A minibinder aimed at this site on an Actinomycetes nitroreductase faced a mixed chemical problem. Nonpolar side chains lay beside exposed backbone groups and a scattering of arginines, so a partner had to cover greasy surface while satisfying the polar groups around it.

Target sequence: MNLSPAHLGARLLQDRRSARAPIWLFRHGLGWLFGGRVLLLEHVGRKSGEPRFVCLELVERPEPDALVIVSGFGRRAQWYRNLEAEPRCHVSIGTRRRVPALARFLSAEESAETLGRYATEHPRAWQQLRGVIEEAVGHEVAGLPMVRLDLLPERT

Starting binder sequence: SEEEEARREAEAKFYFLFSLRQEPTEYLDAKEEEGGLSEEEEKEVEETKGMRKIVSALVAAYGTYLIATA

This is the structural model for those sequences.
């Protein structure tokens, strides 16, 4: 490989800088700025055991304490693999911060039903987004994996 | 109205693309924690470079539109 570690590292840091600002906002109690459309997922690194953070769009909220998210990069996404290894996680959304949650992986049928509802609600957006994703990943995206996060009860 | 629908559709695109952009940051976290990316992970990062650039530009465009029309 002709790329030096320094050149690869610099490109990754540039991407990281712009993408990590929303995490900072959530971790400083400003997650309400996203109006409940984006959550912060705190998940356990499967190799390190350390907490990891990613901001993801809420695809669907079938119940007040049930949140559905999707992986655009499929099962290769690190957060997805980390949740497979350790489904206990924490979610920040709106004004709620670090709520304990448990991940449940949707079946292919459940994922397809959820995607169908999303596409019906946002038909023009979905048509355009699907094309962009398929071109970028090089295959069809009809079976994007989804995860349901059940927020655990807090002491009443 | 047509304006409300246009804004709603732009909002859907923004949030989906925003989420898609966030997923690549996981490779950076893995690099810091585990002493770098595997050869397979480095290949995936390079292969998604074009898409990440396009997604970032679209997030900025739709985000600017949403702010300007708020």
């Amino acid at each position: 490989m002709n790329l030096s570690p320094a050149h690869l590292g610099a490109r990754l840091l540039q991407d990281r800088r712009s993408a990590r600002a929303p995490i900072w906002l959530f971790r400083h109690g400003l997650g309400w700025l996203f109006g409940g459309r984006v959550l912060l997922l705190e998940h356990v690194g499967r190799k390190s055991g350390e907490p990891r953070f990613v901001c993801l769009e809420l695809v669907e909220r079938p119940e007040p304490d049930a949140l559905v998210i999707v992986s655009g990069f499929g099962r290769r996404a690190q957060w997805y693999r980390n949740l497979e290894a350790e489904p206990r996680c924490h979610v920040s959304i709106g004004t709620r911060r670090r709520v304990p949650a448990l991940a449940r992986f949707l079946s292919a049928e459940e994922s397809a039903e959820t995607l169908g509802r999303y596409a019906t609600e946002h038909p023009r957006a979905w048509q355009q987004l699907r094309g962009v994703i398929e071109e970028a990943v090089g295959h069809e995206v009809a079976g994007l994996p989804m995860v349901r996060l059940d927020l655990l009860p807090e002491r009443t | 109205s047509e304006e409300e629908e246009a804004r709603r559709e732009a909002e859907a695109k923004f949030y989906f693309l925003f989420s898609l952009r966030q997923e690549p940051t996981e490779y950076l976290d893995a690099k810091e924690e585990e002493g770098g990316l595997s050869e397979e992970e480095e290949k995936e990062v390079e292969e998604t470079k074009g898409m990440r650039k396009i997604v970032s530009a679209l997030v900025a465009a739709y985000g600017t539109y949403l702010i300007a029309t708020a």

All structures and binding outcomes here came from computation, with nothing measured. The binder had 70 residues and met the target mainly through its first helix, with support from the second. Each design was made from, and compared with, the best one so far, called the incumbent.

Introduced into the starting binder, p.Phe18Leu/p.Asp29Trp was a predicted setback for binding. On the first helix, Phe18 had rested against target Pro22 and Val38, while Asp29 had formed a salt bridge with target Arg20. Leucine offers less surface than a phenyl ring, and tryptophan has no charge to pair with arginine. Either loss could have mattered, but the variant could not be placed confidently on the target.

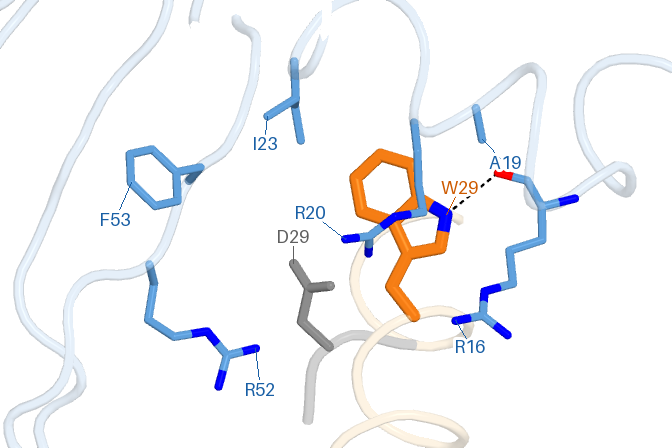
The p.Asp29Trp site near target Arg16, Arg20 and Arg52, with the old side chain gray, the new one orange and target residues blue. Dashes in these pictures mark polar contacts in a single prediction; only those that persist from model to model count as bonds in the text.

For the p.Glu9Lys/p.Tyr15Arg variant, the interface was predicted to bind worse. Binder Glu9 had touched target His122, Arg124 and Ala125, hydrogen bonding to the Ala125 backbone, and binder Tyr15 had lain against target Arg37, Val38 and Glu57. Both mutations put positive charge where a target arginine was close. Repulsion was plausible, though no reliable model of the complex emerged to show it.

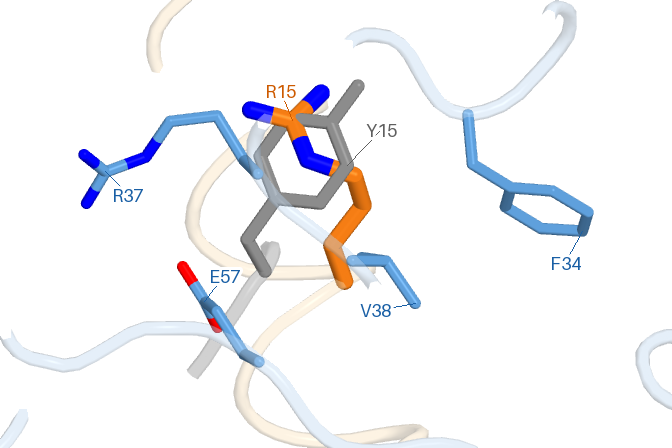
The p.Tyr15Arg site with target Phe34, Arg37, Val38 and Glu57.

The computed effect of p.Glu23Val/p.Glu34Arg on binding was negative. Binder Glu23 had hydrogen bonded to target Ser71 and to the backbone of Gly72 and Phe73, which a valine side chain cannot do. At the end of the same helix, Glu34 had touched target Lys47, an unpromising neighbor for arginine. The new binding geometry was uncertain, and the two mutations could not be judged separately.

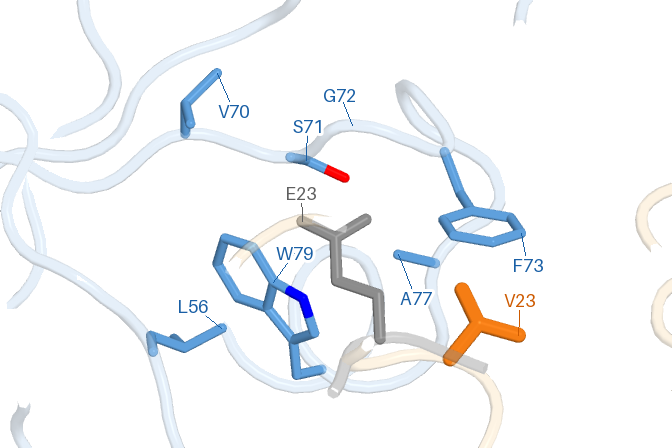
The p.Glu23Val site with target Ser71, Gly72, Phe73 and Trp79.

With p.Glu33Asp, the modelled complex seemed about as tightly bound as before. Binder Glu33 had formed a salt bridge with target Arg52, hydrogen bonded to target Ser48 and sat near the like charge of target Glu50. The shorter aspartate kept only the salt bridge, so losing a favorable and an unfavorable contact may have balanced out. Elsewhere, binder Met51 gained contact with target Glu135, and binder Glu44 lost its bridge to target Arg76. The starting binder remained the incumbent.

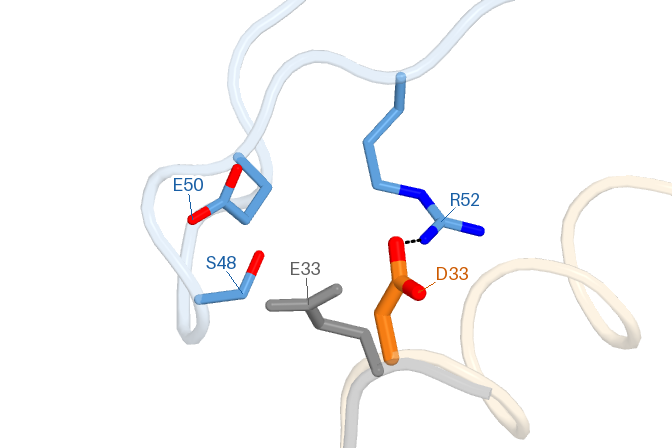
The p.Glu33Asp site with target Ser48, Glu50 and Arg52.

Relative to the incumbent, p.Glu9Ile/p.Glu11Pro was predicted to be detrimental to binding. Isoleucine removed the polar group facing target Ala125, and proline removed the carboxylate paired with target Arg37. Proline also lacks the backbone NH that holds a helical turn together. These were possible causes only, since the model found no dependable arrangement of the two chains.

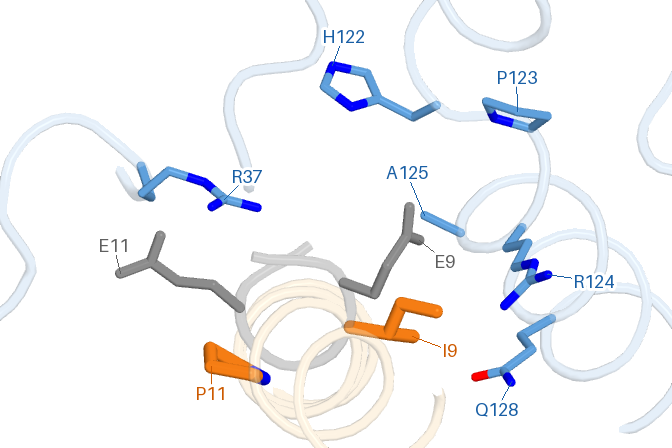
The p.Glu9Ile/p.Glu11Pro sites with target Arg37, His122, Arg124 and Ala125.

Modelling suggested that, upon p.Glu9Ile/p.Glu32Pro, the binder lost affinity. Here the proline fell late in the first helix, replacing a glutamate that had bridged to target Arg16. Again the placement was unreliable. Because isoleucine was accompanied both times by a proline that also deleted a salt bridge, its own effect remained unknown.

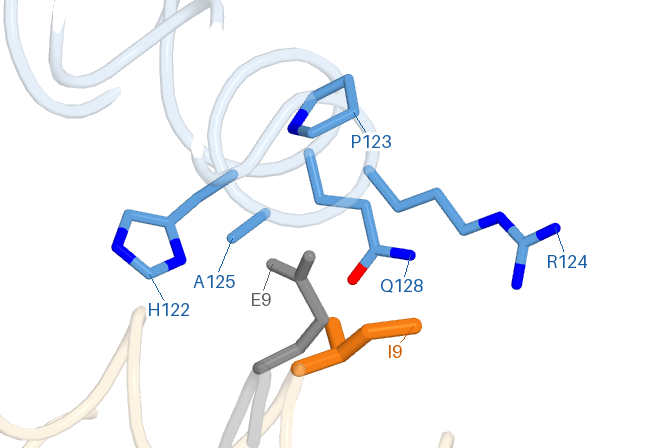
The p.Glu9Ile site with target His122, Arg124, Ala125 and Gln128.

On its own, p.Ala12Glu was a setback for predicted binding. The methyl group of binder Ala12 had sat against target His122. Glutamate is longer and costly to strip of water, so this spot may have lacked room for it or a partner for its charge. With no trustworthy bound structure, crowding and desolvation could not be told apart.

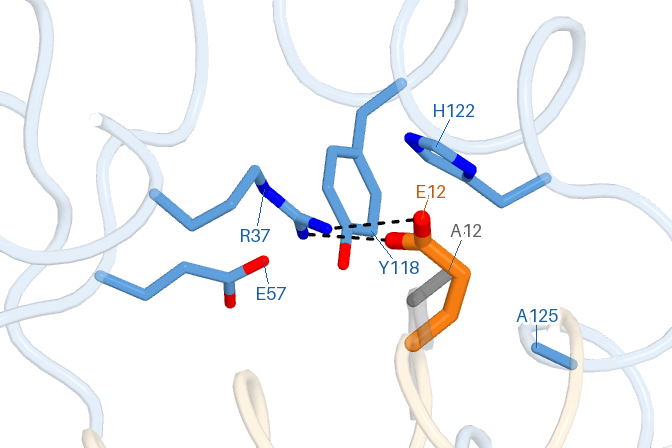
The p.Ala12Glu site with target Arg37, Glu57, Tyr118 and His122.

The interface of the p.Thr25Val variant was computed to bind better. Binder Thr25, midway along the first helix, had touched target Ala19, and valine kept that contact while also reaching target Arg20. The two side chains have nearly the same shape, but valine has a methyl in place of the hydroxyl, which probably suited an alanine and the hydrocarbon stem of an arginine. Binder Leu28 lost contact with target Arg16, and binder Glu34 shifted from target Lys47 to Ser48. This design became the incumbent.

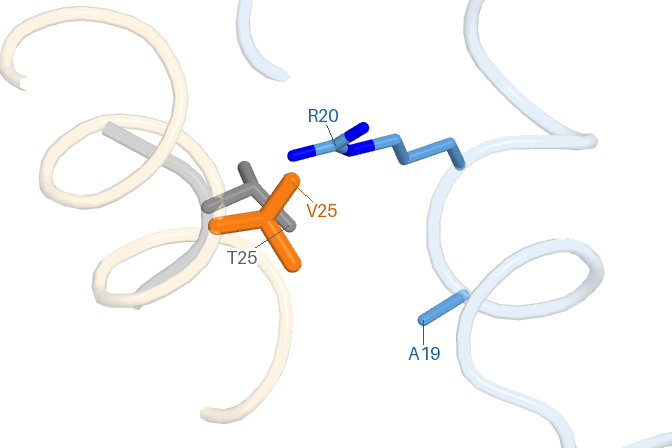
The p.Thr25Val site with target Ala19 and Arg20.

The effect of p.Ser19Ala on predicted binding was unfavorable. Binder Ser19 had nestled against Leu56 and Glu57 on a target strand and hydrogen bonded to the Glu57 backbone. Alanine differs only in lacking the hydroxyl, so that bond was the likeliest loss, although the variant's position on the target was unresolved. Removing a hydroxyl thus had opposite effects at binder positions 25 and 19, presumably because only the serine had a hydrogen-bond partner on the target.

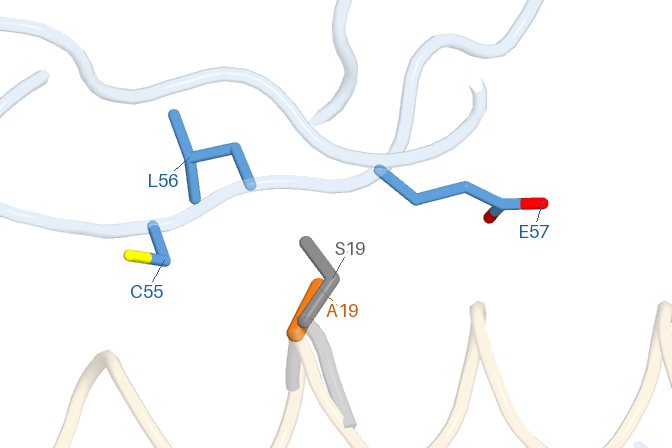
The p.Ser19Ala site with target Cys55, Leu56 and Glu57.

With p.Glu9Asn/p.Phe18Met, the complex seemed more loosely bound in the prediction. In the incumbent, binder Phe18 lay against target Pro22, Phe34 and Val38, a patch that a flexible methionine might fill less well than a rigid ring. Asparagine, shorter than glutamate, might have fallen short of the target Ala125 backbone. No convincing complex was obtained, and neither replacement of Phe18 had been tested alone.

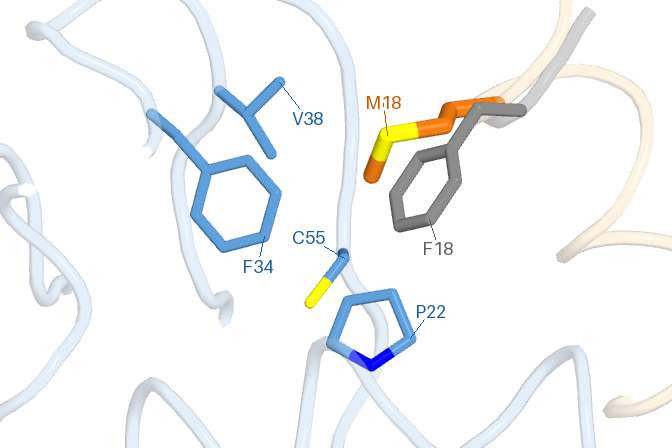
The p.Phe18Met site with target Pro22, Phe34, Val38 and Cys55.

The pair p.Arg8Lys/p.Glu9Arg was expected to be strongly detrimental relative to the incumbent. Binder Arg8 had only grazed target His122, and lysine preserved its charge. At position 9, arginine reversed the charge and added bulk near target His122 and Arg124. That made it the more natural suspect, but the pairing and the lack of a credible bound structure left this an inference.

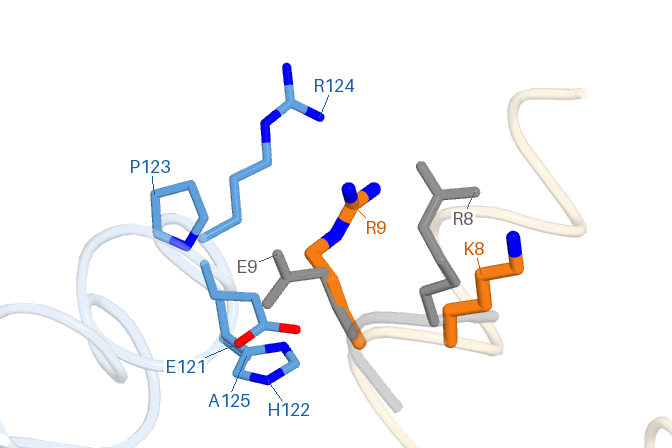
The p.Arg8Lys/p.Glu9Arg sites with target Glu121, His122, Arg124 and Ala125.

Upon p.Glu34Asp, the binder lost affinity in the model. In the incumbent, Glu34 touched target Ser48 and formed a salt bridge with target Arg52, whereas aspartate merely brushed target Lys47. Contacts from binder Val25 to target Arg20 and from binder Glu26 to target His43 also disappeared. The charge was unchanged, so reach was probably the issue: the same shortening had preserved the salt bridge at binder position 33, but broke it here.

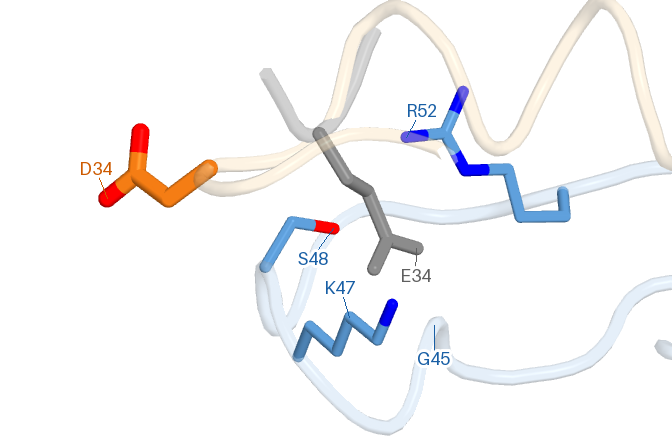
The p.Glu34Asp site with target Lys47, Ser48 and Arg52.

Introducing p.Arg21Tyr/p.Glu44Pro set predicted binding back. Binder Arg21 had touched target Ala19; tyrosine kept this contact and added packing and a hydrogen bond to the backbone at target Leu13. On the second helix, Pro44 still touched target Arg76 but could not form the salt bridge that Glu44 had made. Other contacts appeared, including binder Val59 against target Leu13. The lost charge pair or a strained helix may have outweighed these gains, leaving tyrosine's own value unsettled.

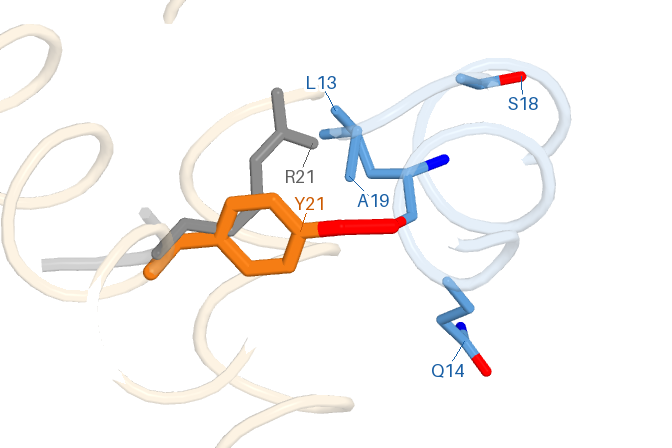
The p.Arg21Tyr site with target Leu13, Gln14, Ser18 and Ala19.

For the p.Glu9Gln/p.Pro24Leu variant, the interface was predicted to bind far better. Binder Gln9 only skimmed target Arg124 and Ala125, without glutamate's hydrogen bond, and Leu24 met target Phe73 as proline had. These local contacts did not explain so large a gain. Replacing a mid-helix proline may have steadied the first helix: binder Phe16 now reached target Gly72 and Leu144, and binder Gln22 bonded to the target Cys55 backbone, though a few other contacts were lost. Neither mutation was isolated, and both passed into the new incumbent.

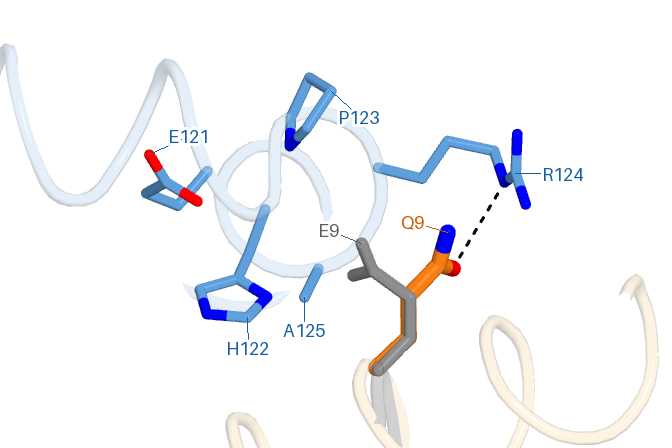
The p.Glu9Gln site with target His122, Arg124 and Ala125.

The modelled effect of p.Glu26Gln/p.Ala60Leu on binding was positive. Like glutamate, binder Gln26 hydrogen bonded to target His43 and the Trp79 backbone while touching target Val54 and Gln78. On the second helix, Ala60 had made no consistent contact, whereas leucine reached target Gly9, Ala10 and Leu13. Binder Arg21 also gained a hydrogen bond to the target Leu13 backbone, while binder Asp29 lost its bridge to target Arg20. The added nonpolar packing was an attractive explanation, though untested alone. Both mutations were carried forward.

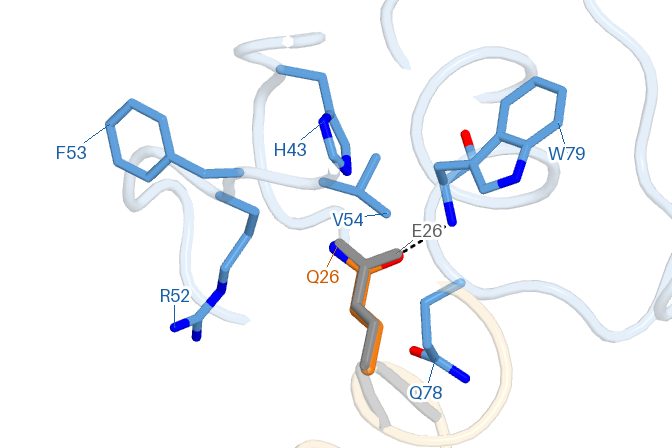
The p.Glu26Gln site with target His43, Val54, Gln78 and Trp79.

With p.Lys13Arg, the predicted complex seemed just about as tightly bound. Binder Lys13 had lain along target Ala125, Gln128 and Leu129 and hydrogen bonded to Gln128. Arginine packed less against that glutamine but kept the hydrogen bond and the other two contacts. Either long chain with a hydrogen-donating tip apparently served, and the incumbent kept its lysine.

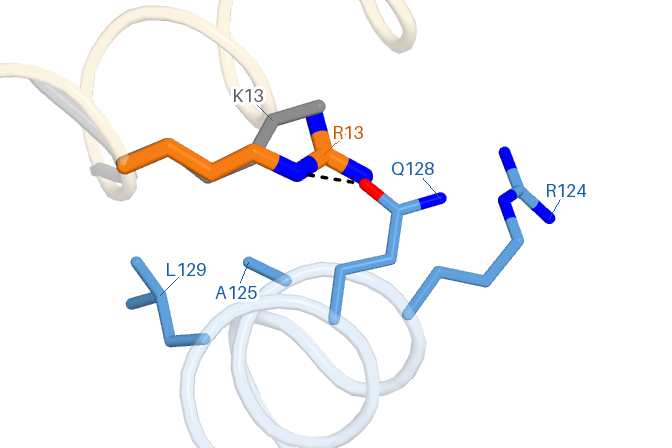
The p.Lys13Arg site with target Ala125, Gln128 and Leu129.

Relative to the incumbent, p.Val25Ile was computed to be roughly neutral for binding. Binder Val25 now rested on target Arg16 and Ala19, and isoleucine touched the same pair, so its extra carbon apparently found little more to cover. Nearby, binder Gln22 gained contact with target Ala19, while binder Arg21 and Gln22 lost hydrogen bonds to the backbone of target Asp15 and Cys55, respectively. Valine stayed.

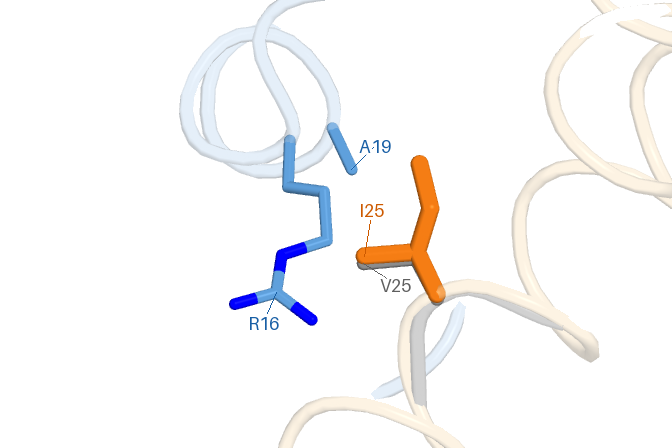
The p.Val25Ile site with target Arg16 and Ala19.

The best design overall therefore carried p.Glu9Gln/p.Pro24Leu/p.Thr25Val/p.Glu26Gln/p.Ala60Leu. It was predicted to bind far better than the starting binder, and its interface was modelled with confidence.

Final binder sequence: SEEEEARRQAEAKFYFLFSLRQELVQYLDAKEEEGGLSEEEEKEVEETKGMRKIVSALVLAYGTYLIATA

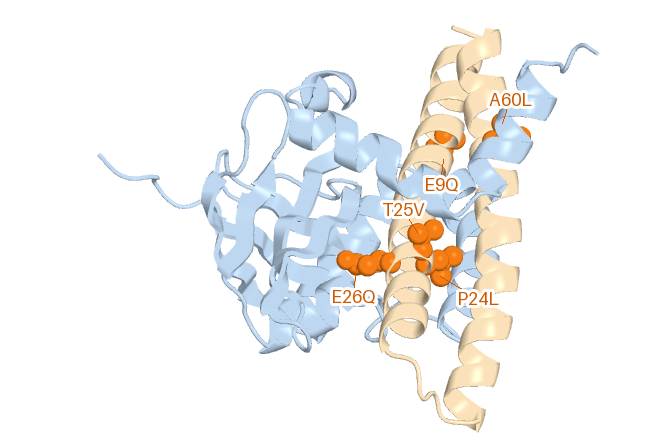
The whole final complex, with the target pale blue, the binder pale orange and side chains that differ from the start shown as orange spheres.

The predictions favored a long first helix with nonpolar side chains set among well-placed hydrogen bonds. In the final model, binder Phe16 and Leu17 covered target Leu129, binder Tyr15 and Phe18 covered target Val38, and binder Leu20 and Leu24 met target Phe73. Binder Glu23 and Gln26 bonded to the target's Ser71 to Phe73 loop, His43 and Trp79, while binder Leu60 extended the interface to target Leu13. Binder Gln9 reached the target Ala125 backbone in this model, and acidic residues at the margins paired with target Arg16, Arg37, Lys47, Arg52 and Arg76.

Single mutations gave the clearest guidance. They favored a small side chain at binder position 12, the serine hydroxyl at 19, valine or isoleucine at 25 and the full reach of glutamate at 34, while allowing lysine or arginine at 13 and either acid at 33. Less certainly, because the mutations came in pairs, the predictions favored keeping the rings at 15 and 18 and the carboxylate at 23, placing leucine at 24 and 60, and avoiding both prolines within the helices and new positive charge beside the target's arginines and lysine.